# Editing a nanobody against NrdH-redoxin

The starting design is a nanobody posed against NrdH-redoxin from Nitriliruptoria.

Target: MSDAITVYWRPGCGFCSGLLRGLERQELSFGRVNVWDDPDGAAFVRSVAGGNETVPTVRVGDVALVNPTAREVLRTVAEHAPDDLPDDLDPAELELSGPEKLRQRLFG

Starting nanobody: QVQLQESGGGLVQAGGSLRLSCAASGRSFSSATMAWFRQTPGKEREFVAAIFPGGGPPLYADSVKGRLTISRGNAKNTVSLQMNVLKPDDTAVYYCAAIQLRGRIYYFYWGQGTQVTVSS

Computed backbone of the complex, before any changes:
């Protein structure tokens, strides 16, 4: 189990389910923490999210993302924990999507 | 560049008190969350307490609530952890951390740690 990558989630969270499936499709190795069953995990999430128990939250080494897409997670792994990046990852999975490119152009 | 320096660790008897301090230098951390984590050998770092920018209530892990108090100095570059009614289970290396949002990513900056040992 990779200590560099941990996904904090809860039951009944649609964004969590979508993220977990997306990362599994890309064969990323990561730990999972159900914040309803792990008070220390819930406290960690709240320390990142300004007191809120916001899930999904993903830790990648010494950084964290709140409510990320799978592509955001993979880009962060490529930058901050590259040894954990799946060997057969298609480089196109790291590119900004059309909507992400448009948002970047409009909002900078 | 960012530097965090912890101090105040040591050996203390169960039931006793200890005050940890953390000094930040380099970039300003006035907008960062300051936190304490602790770690025992063979385990991941465990959250202890955090104090948020802007003066809201601090956050504590359930295991330390009521016994530990985090505070931030007037210049916001110093954070302290007052530790009361210490238990042997509180024995750990205590790390000061700064958590800073830059773009979409929260960056953790860590000190080198200070050992707290609570004897029974």
């Amino acid at each position: 189990m990779s200590d560099a990558i941990t996904v904090y989630w809860r039951p009944g969270c649609g964004f969590c389910s979508g993220l977990l499936r997306g990362l599994e499709r890309q064969e990323l190795s990561f730990g999972r923490v159900n914040v309803w069953d792990d008070p220390d995990g819930a406290a960690f999430v709240r320390s990142v999210a300004g007191g809120n128990e916001t899930v999904p939250t993903v830790r990648v080494g010494d950084v964290a993302l709140v409510n990320p897409t799978a592509r955001e997670v993979l880009r962060t792994v490529a930058e901050h924990a590259p040894d954990d990046l799946p060997d057969d990852l298609d480089p196109a999975e790291l590119e900004l999507s059309g909507p992400e490119k448009l948002r970047q152009r409009l909002f900078g | 560049q960012v530097q965090l320096q912890e101090s105040g660790g040591g050996l203390v008897q169960a039931g006793g008190s200890l005050r940890l301090s953390c000094a930040a230098s380099g970039r300003s951390f006035s907008s960062a969350t300051m936190a304490w984590f602790r770690q025992t050998p063979g385990k991941e770092r465990e959250f202890v307490a955090a104090i948020f920018p802007g003066g809201g209530p601090p956050l504590y892990a359930d295991s330390v609530k009521g016994r530990l108090t985090i505070s931030r100095g007037n210049a916001k570059n110093t954070v302290s952890l007052q530790m009361n009614v210490l238990k042997p289970d509180d024995t750990a290396v205590y790390y000061c951390a700064a958590i800073q949002l830059r773009g979409r990513i929260y960056y953790f900056y860590w000190g080198q740690g200070t050992q707290v040992t609570v004897s029974s």

Numbering runs sequentially along each chain, not by an antibody scheme. Structures and effects alike come from computer prediction, with nothing measured in a lab.

The binder's framework residues Phe37 and Phe47, along with Phe52 and Leu59 of CDR2, cover a target helix around Phe44 and Ser47. CDR3 runs beside a target strand, with binder Tyr106 and Phe108 forming backbone hydrogen bonds to target Ala64 and Asp62. Binder Arg104 makes a salt bridge with target Glu72.

Each mutant is compared with the reference, the best design so far.

## F52V

What happens when CDR2 trades an aromatic ring for valine?

Result: F52V is predicted to strengthen binding greatly and becomes the reference. Phe52 lay against target Ser47, Gly50 and Gly51, whereas Val52 touches only the glycines. Binder Thr33 now meets Ser47 and hydrogen-bonds to its backbone, so the smaller side chain may let the helix settle closer.

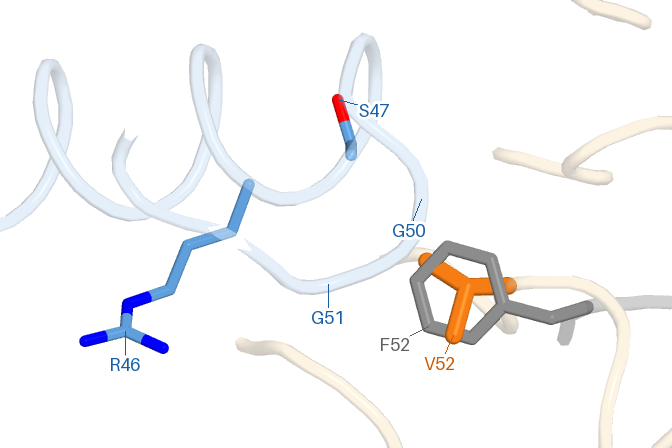
F52V near target Ser47, Gly50 and Gly51, with the old side chain gray, the new one orange and target residues blue. Here and below, any dashes link polar atoms that lie close in one sampled model; the text counts only contacts that most of the models share.

## A50H/R104N

What comes of histidine in CDR2 and asparagine in CDR3?

Result: A50H/R104N is a far poorer predicted binder. Ala50 only grazed target Ser47, while Arg104 bonded to target Glu72 and the Val66 backbone. The mutant has no reliable pose, so contacts cannot explain the loss.

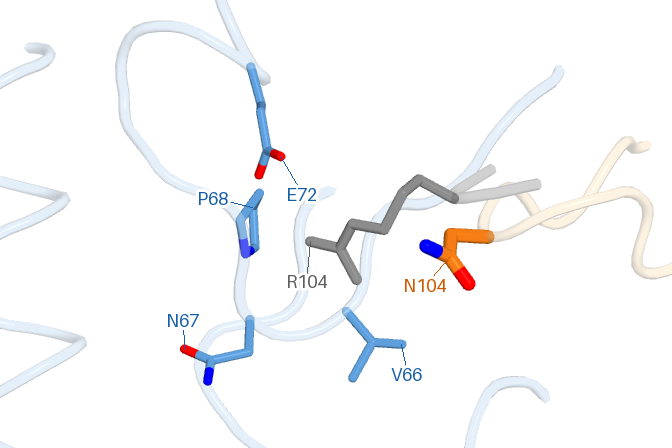
R104N with target Val66, Asn67 and Glu72.

## Y106N/F108L

How does CDR3 fare with asparagine and leucine replacing two aromatics?

Result: Predicted affinity falls sharply with Y106N/F108L. Both backbone bonds to the strand survive, but binder position 106 loses contact with target Val66, and 108 with Ala64. Polar asparagine may sit poorly against target Val48, although neither edit is tested alone.

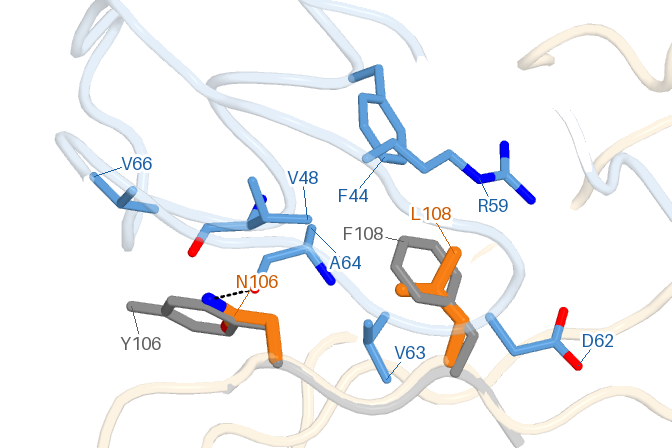
Y106N/F108L with target Phe44, Val48 and Asp62 to Ala64.

## Y106A/F108I

And if those positions take alanine and isoleucine?

Result: Y106A/F108I is computed to be favorable, and both edits are carried forward. The backbone bonds persist as side-chain packing shrinks to target Val48 for Ala106 and Asp62 for Ile108. Meanwhile, binder Ile99 gains target Ser47 and Val48, and Leu101 reaches Ala49. Less bulk may let the rest of CDR3 close in.

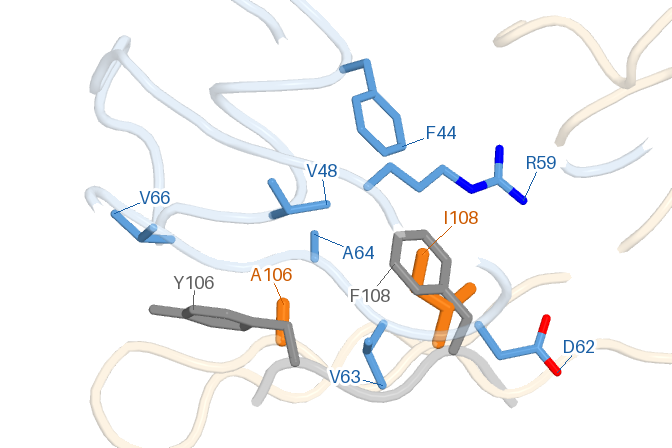
Y106A/F108I with target Phe44, Val48 and Asp62 to Ala64.

## L59M/R104L

What do methionine in CDR2 and leucine in CDR3 bring?

Result: L59M/R104L is expected to reduce affinity greatly. Met59 touches target Arg46 and Ser47, as leucine did. Leu104 keeps a backbone pairing with target Val66 but gives up arginine's salt bridge and further bonds to the Val66 and Asn67 backbone. Losing these polar links may be the cost.

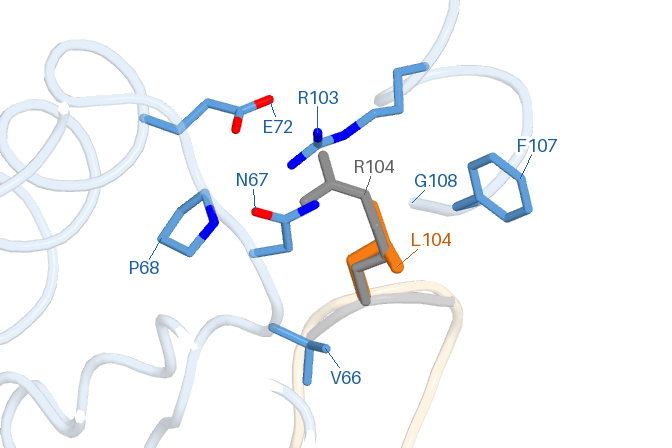
R104L with target Val66, Asn67, Glu72 and Arg103.

## T33Y

How does tyrosine compare with threonine in CDR1?

Result: T33Y is predicted to weaken binding severely. Thr33 rested on target Ser47 and bonded to its backbone. No dependable pose emerges for the mutant, but a large ring plausibly crowds this spot.

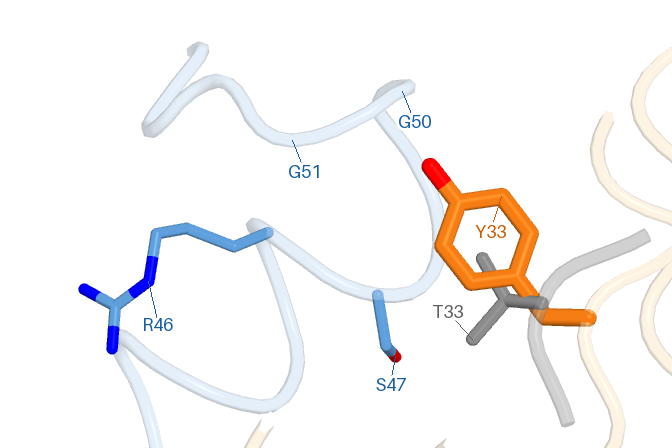
T33Y near target Arg46, Ser47 and Gly50.

## T33A/R102D

What about alanine there, with a charge reversal in CDR3?

Result: Predicted affinity drops steeply for T33A/R102D. Ala33 has no hydroxyl to bond with and scarcely reaches target Ser47. Binder position 102 makes no lasting contact as either residue, which points toward T33A, though a charge effect remains possible.

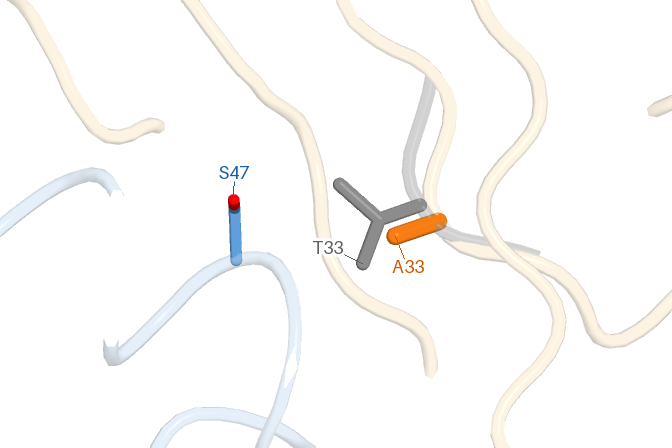
T33A beside target Ser47.

## I99T/L101V

What follows from shortening two hydrophobic CDR3 side chains?

Result: I99T/L101V is computed to be strongly unfavorable. Thr99 keeps target Val48 but loses Ser47, and Val101 leaves Ala49 and merely brushes Val48. Binder Arg104 also loses bonds to the target backbone. The longer pair probably helps seat the loop at the helix end.

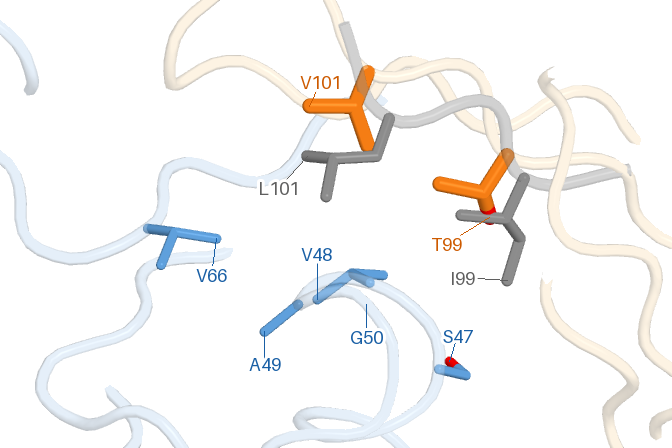
I99T/L101V with target Ser47, Val48 and Ala49.

## T33S/R104E

How do serine in CDR1 and glutamate in CDR3 perform together?

Result: T33S/R104E is a much poorer predicted binder. Ser33 retains the hydrogen bond to target Ser47 but not threonine's packing. Glu104 keeps only the backbone pairing with target Val66 and puts a negative charge near Glu72, so repulsion may replace the salt bridge.

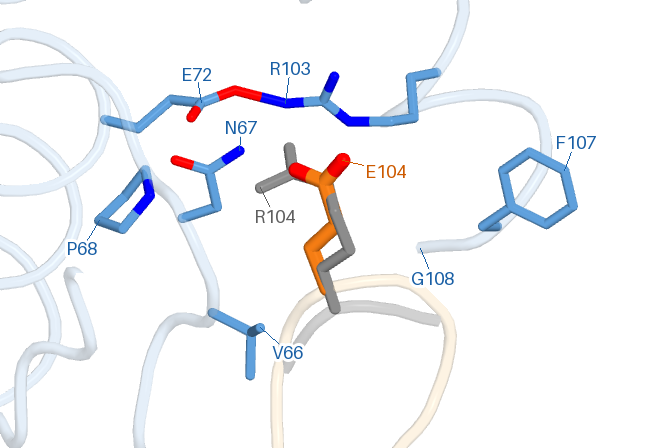
R104E with target Val66, Glu72 and Arg103.

## R102L/R104E

And the same glutamate, paired with leucine at binder position 102?

Result: R102L/R104E is predicted to weaken binding, though less severely. Position 102 still has no steady partner, and Glu104 again holds only the backbone pairing with target Val66. Two losses with glutamate suggest it suits this site poorly, though both involve a second edit.

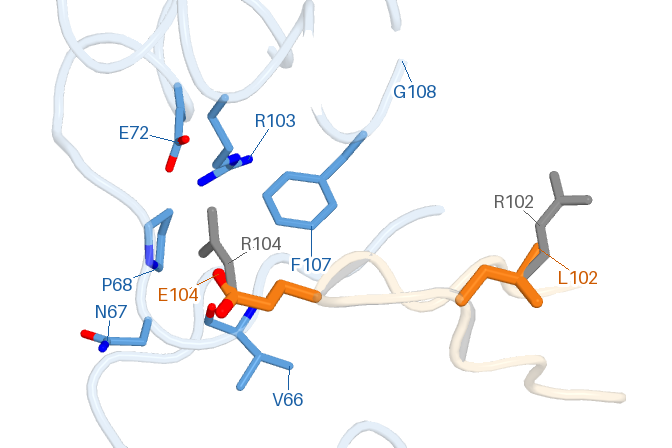
R102L/R104E with target Val66, Asn67 and Glu72.

## I105F/I108P

What do phenylalanine and proline do along the strand?

Result: Predicted affinity falls a long way with I105F/I108P. Phe105 rests on target Leu65, as isoleucine did. Pro108 touches target Asp62 and Val63, but the backbone bond to Asp62 disappears. Proline has no amide hydrogen to donate, making it the likelier cause.

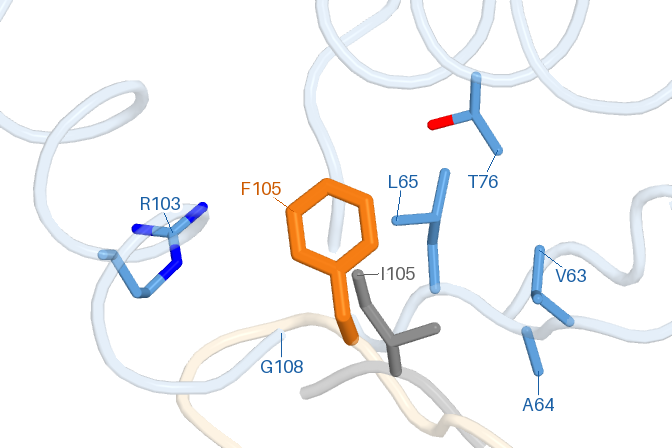
I105F with target Val63, Ala64 and Leu65.

## V52I/A106P

What if CDR2 gains a carbon and proline goes to binder position 106?

Result: V52I/A106P is computed to be highly unfavorable. Val52 touched target Gly51, and Ala106 paired with the Ala64 backbone. Proline could disrupt that pairing and isoleucine could crowd the glycine loop, but without a trustworthy pose both are conjecture.

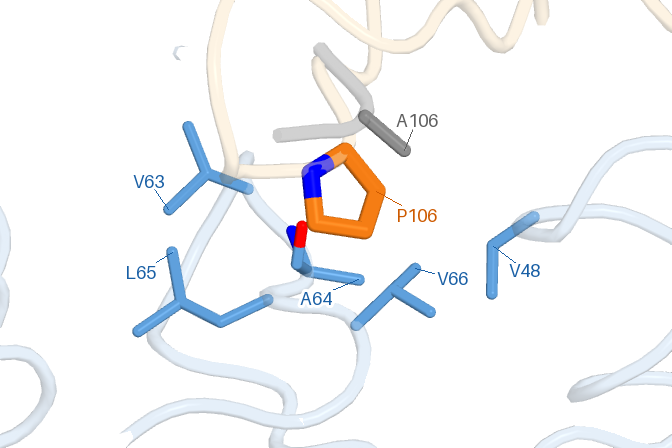
A106P laid onto the earlier design's pose, with target Val48, Ala64 and Val66.

## R104G/A106Y

How does restoring tyrosine combine with a nearby glycine?

Result: R104G/A106Y is expected to cut affinity sharply, and its placement is uncertain. Glycine removes the side chain that reached target Glu72 and Asn67, and may loosen CDR3. Tyr106 fitted against target Val48 in earlier designs, so its bulk alone is an incomplete explanation.

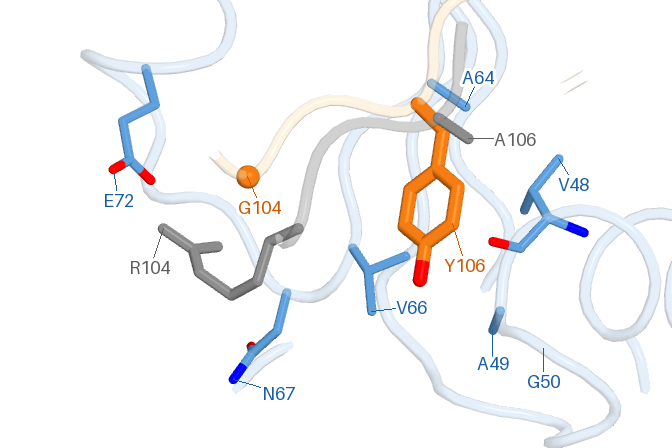
R104G/A106Y with target Val48, Ala64, Val66 and Glu72.

## L59V

What difference does one carbon fewer make at binder position 59?

Result: L59V is a far poorer predicted binder. Leu59 spanned target Arg46 and Ser47, while valine touches only Ala43. This lone edit suggests that the position needs enough length to cover the helix.

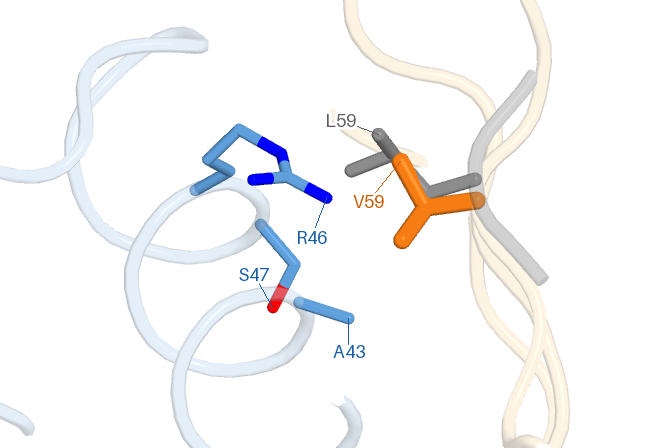
L59V with target Ala43, Arg46 and Ser47.

## A50H/R104N

What does this pair do in a reference that now carries Y106A/F108I?

Result: A50H/R104N is predicted to strengthen binding and becomes the reference. Where alanine barely reached, His50 presses on target Arg46 and Ser47 and hydrogen-bonds to Ser47, while binder Thr33 and Val52 lose their contacts. Asn104 packs against target Val66 and bonds to its backbone, giving up the salt bridge but also the nearby like charge of target Arg103.

Neither edit can take the credit alone. The same pair fared badly beside Tyr106 and Phe108, so the slimmer CDR3 may permit a fit that was unavailable before.

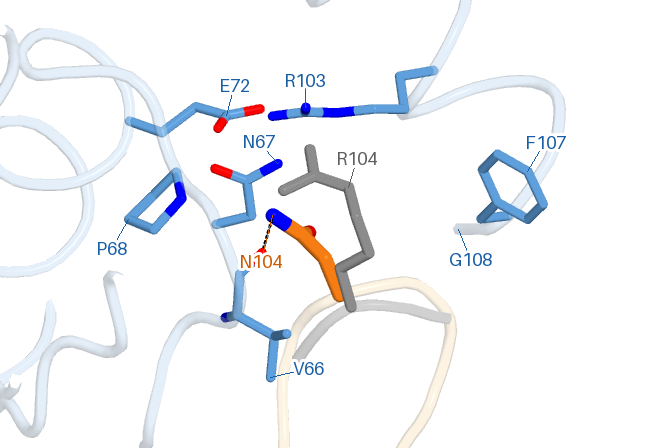
R104N with target Val66, Asn67, Glu72 and Arg103.

## Y107F

Does the hydroxyl of binder Tyr107 matter?

Result: Y107F leaves predicted affinity essentially unchanged and is not kept. Either ring lies against target Val63, so the hydroxyl appears dispensable.

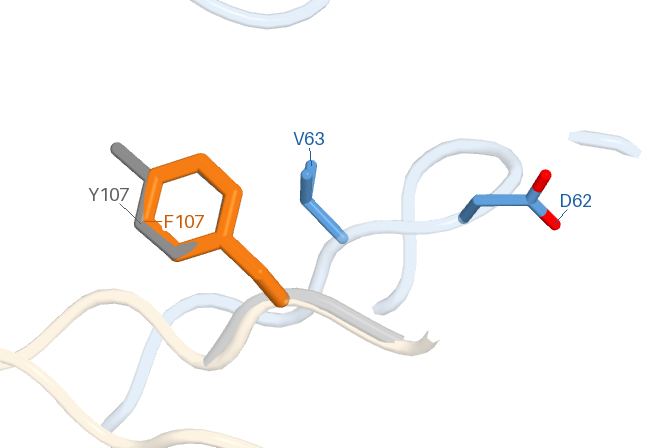
Y107F with target Asp62 and Val63.

## What the target asks of a binder

The best design carries A50H/F52V/R104N/Y106A/F108I. It has a confidently modelled interface and is a far better predicted binder than the start.

Final nanobody: QVQLQESGGGLVQAGGSLRLSCAASGRSFSSATMAWFRQTPGKEREFVAHIVPGGGPPLYADSVKGRLTISRGNAKNTVSLQMNVLKPDDTAVYYCAAIQLRGNIAYIYWGQGTQVTVSS

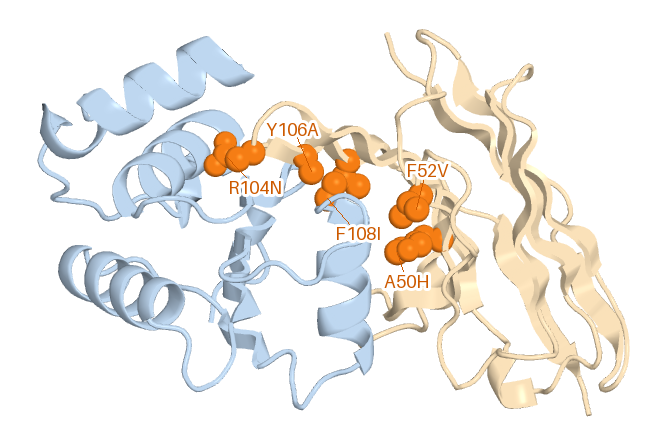
The final complex, with the target pale blue, the binder pale orange and side chains that differ from the start as orange spheres.

Along the target strand, the predictions favor backbone pairing from binder positions 104, 106 and 108 to target Val66, Ala64 and Asp62. Alanine at 106 and isoleucine at 108 do well together, beside an aromatic ring at 107 and Trp110 bonding to target Asp62. Position 104 does best with a side chain that can donate hydrogen bonds, either arginine or, in the right setting, asparagine.

At the helix, they favor binder Phe37 and Phe47 on target Phe44 and Ala43, a compact valine at 52, and the reach of Leu59, Ile99 and Leu101. Target Ser47 appears to want a close hydrogen-bonding partner, supplied by binder Thr33 or His50.

The predictions argue against bulk at binder positions 33 and 52, shortening 59 or the 99 and 101 pair, and proline in the paired stretch of CDR3. They also disfavor glutamate, leucine or glycine at 104, although these, like the prolines, appear only in double mutants. A pair of edits that loses in one background can still be favored in another.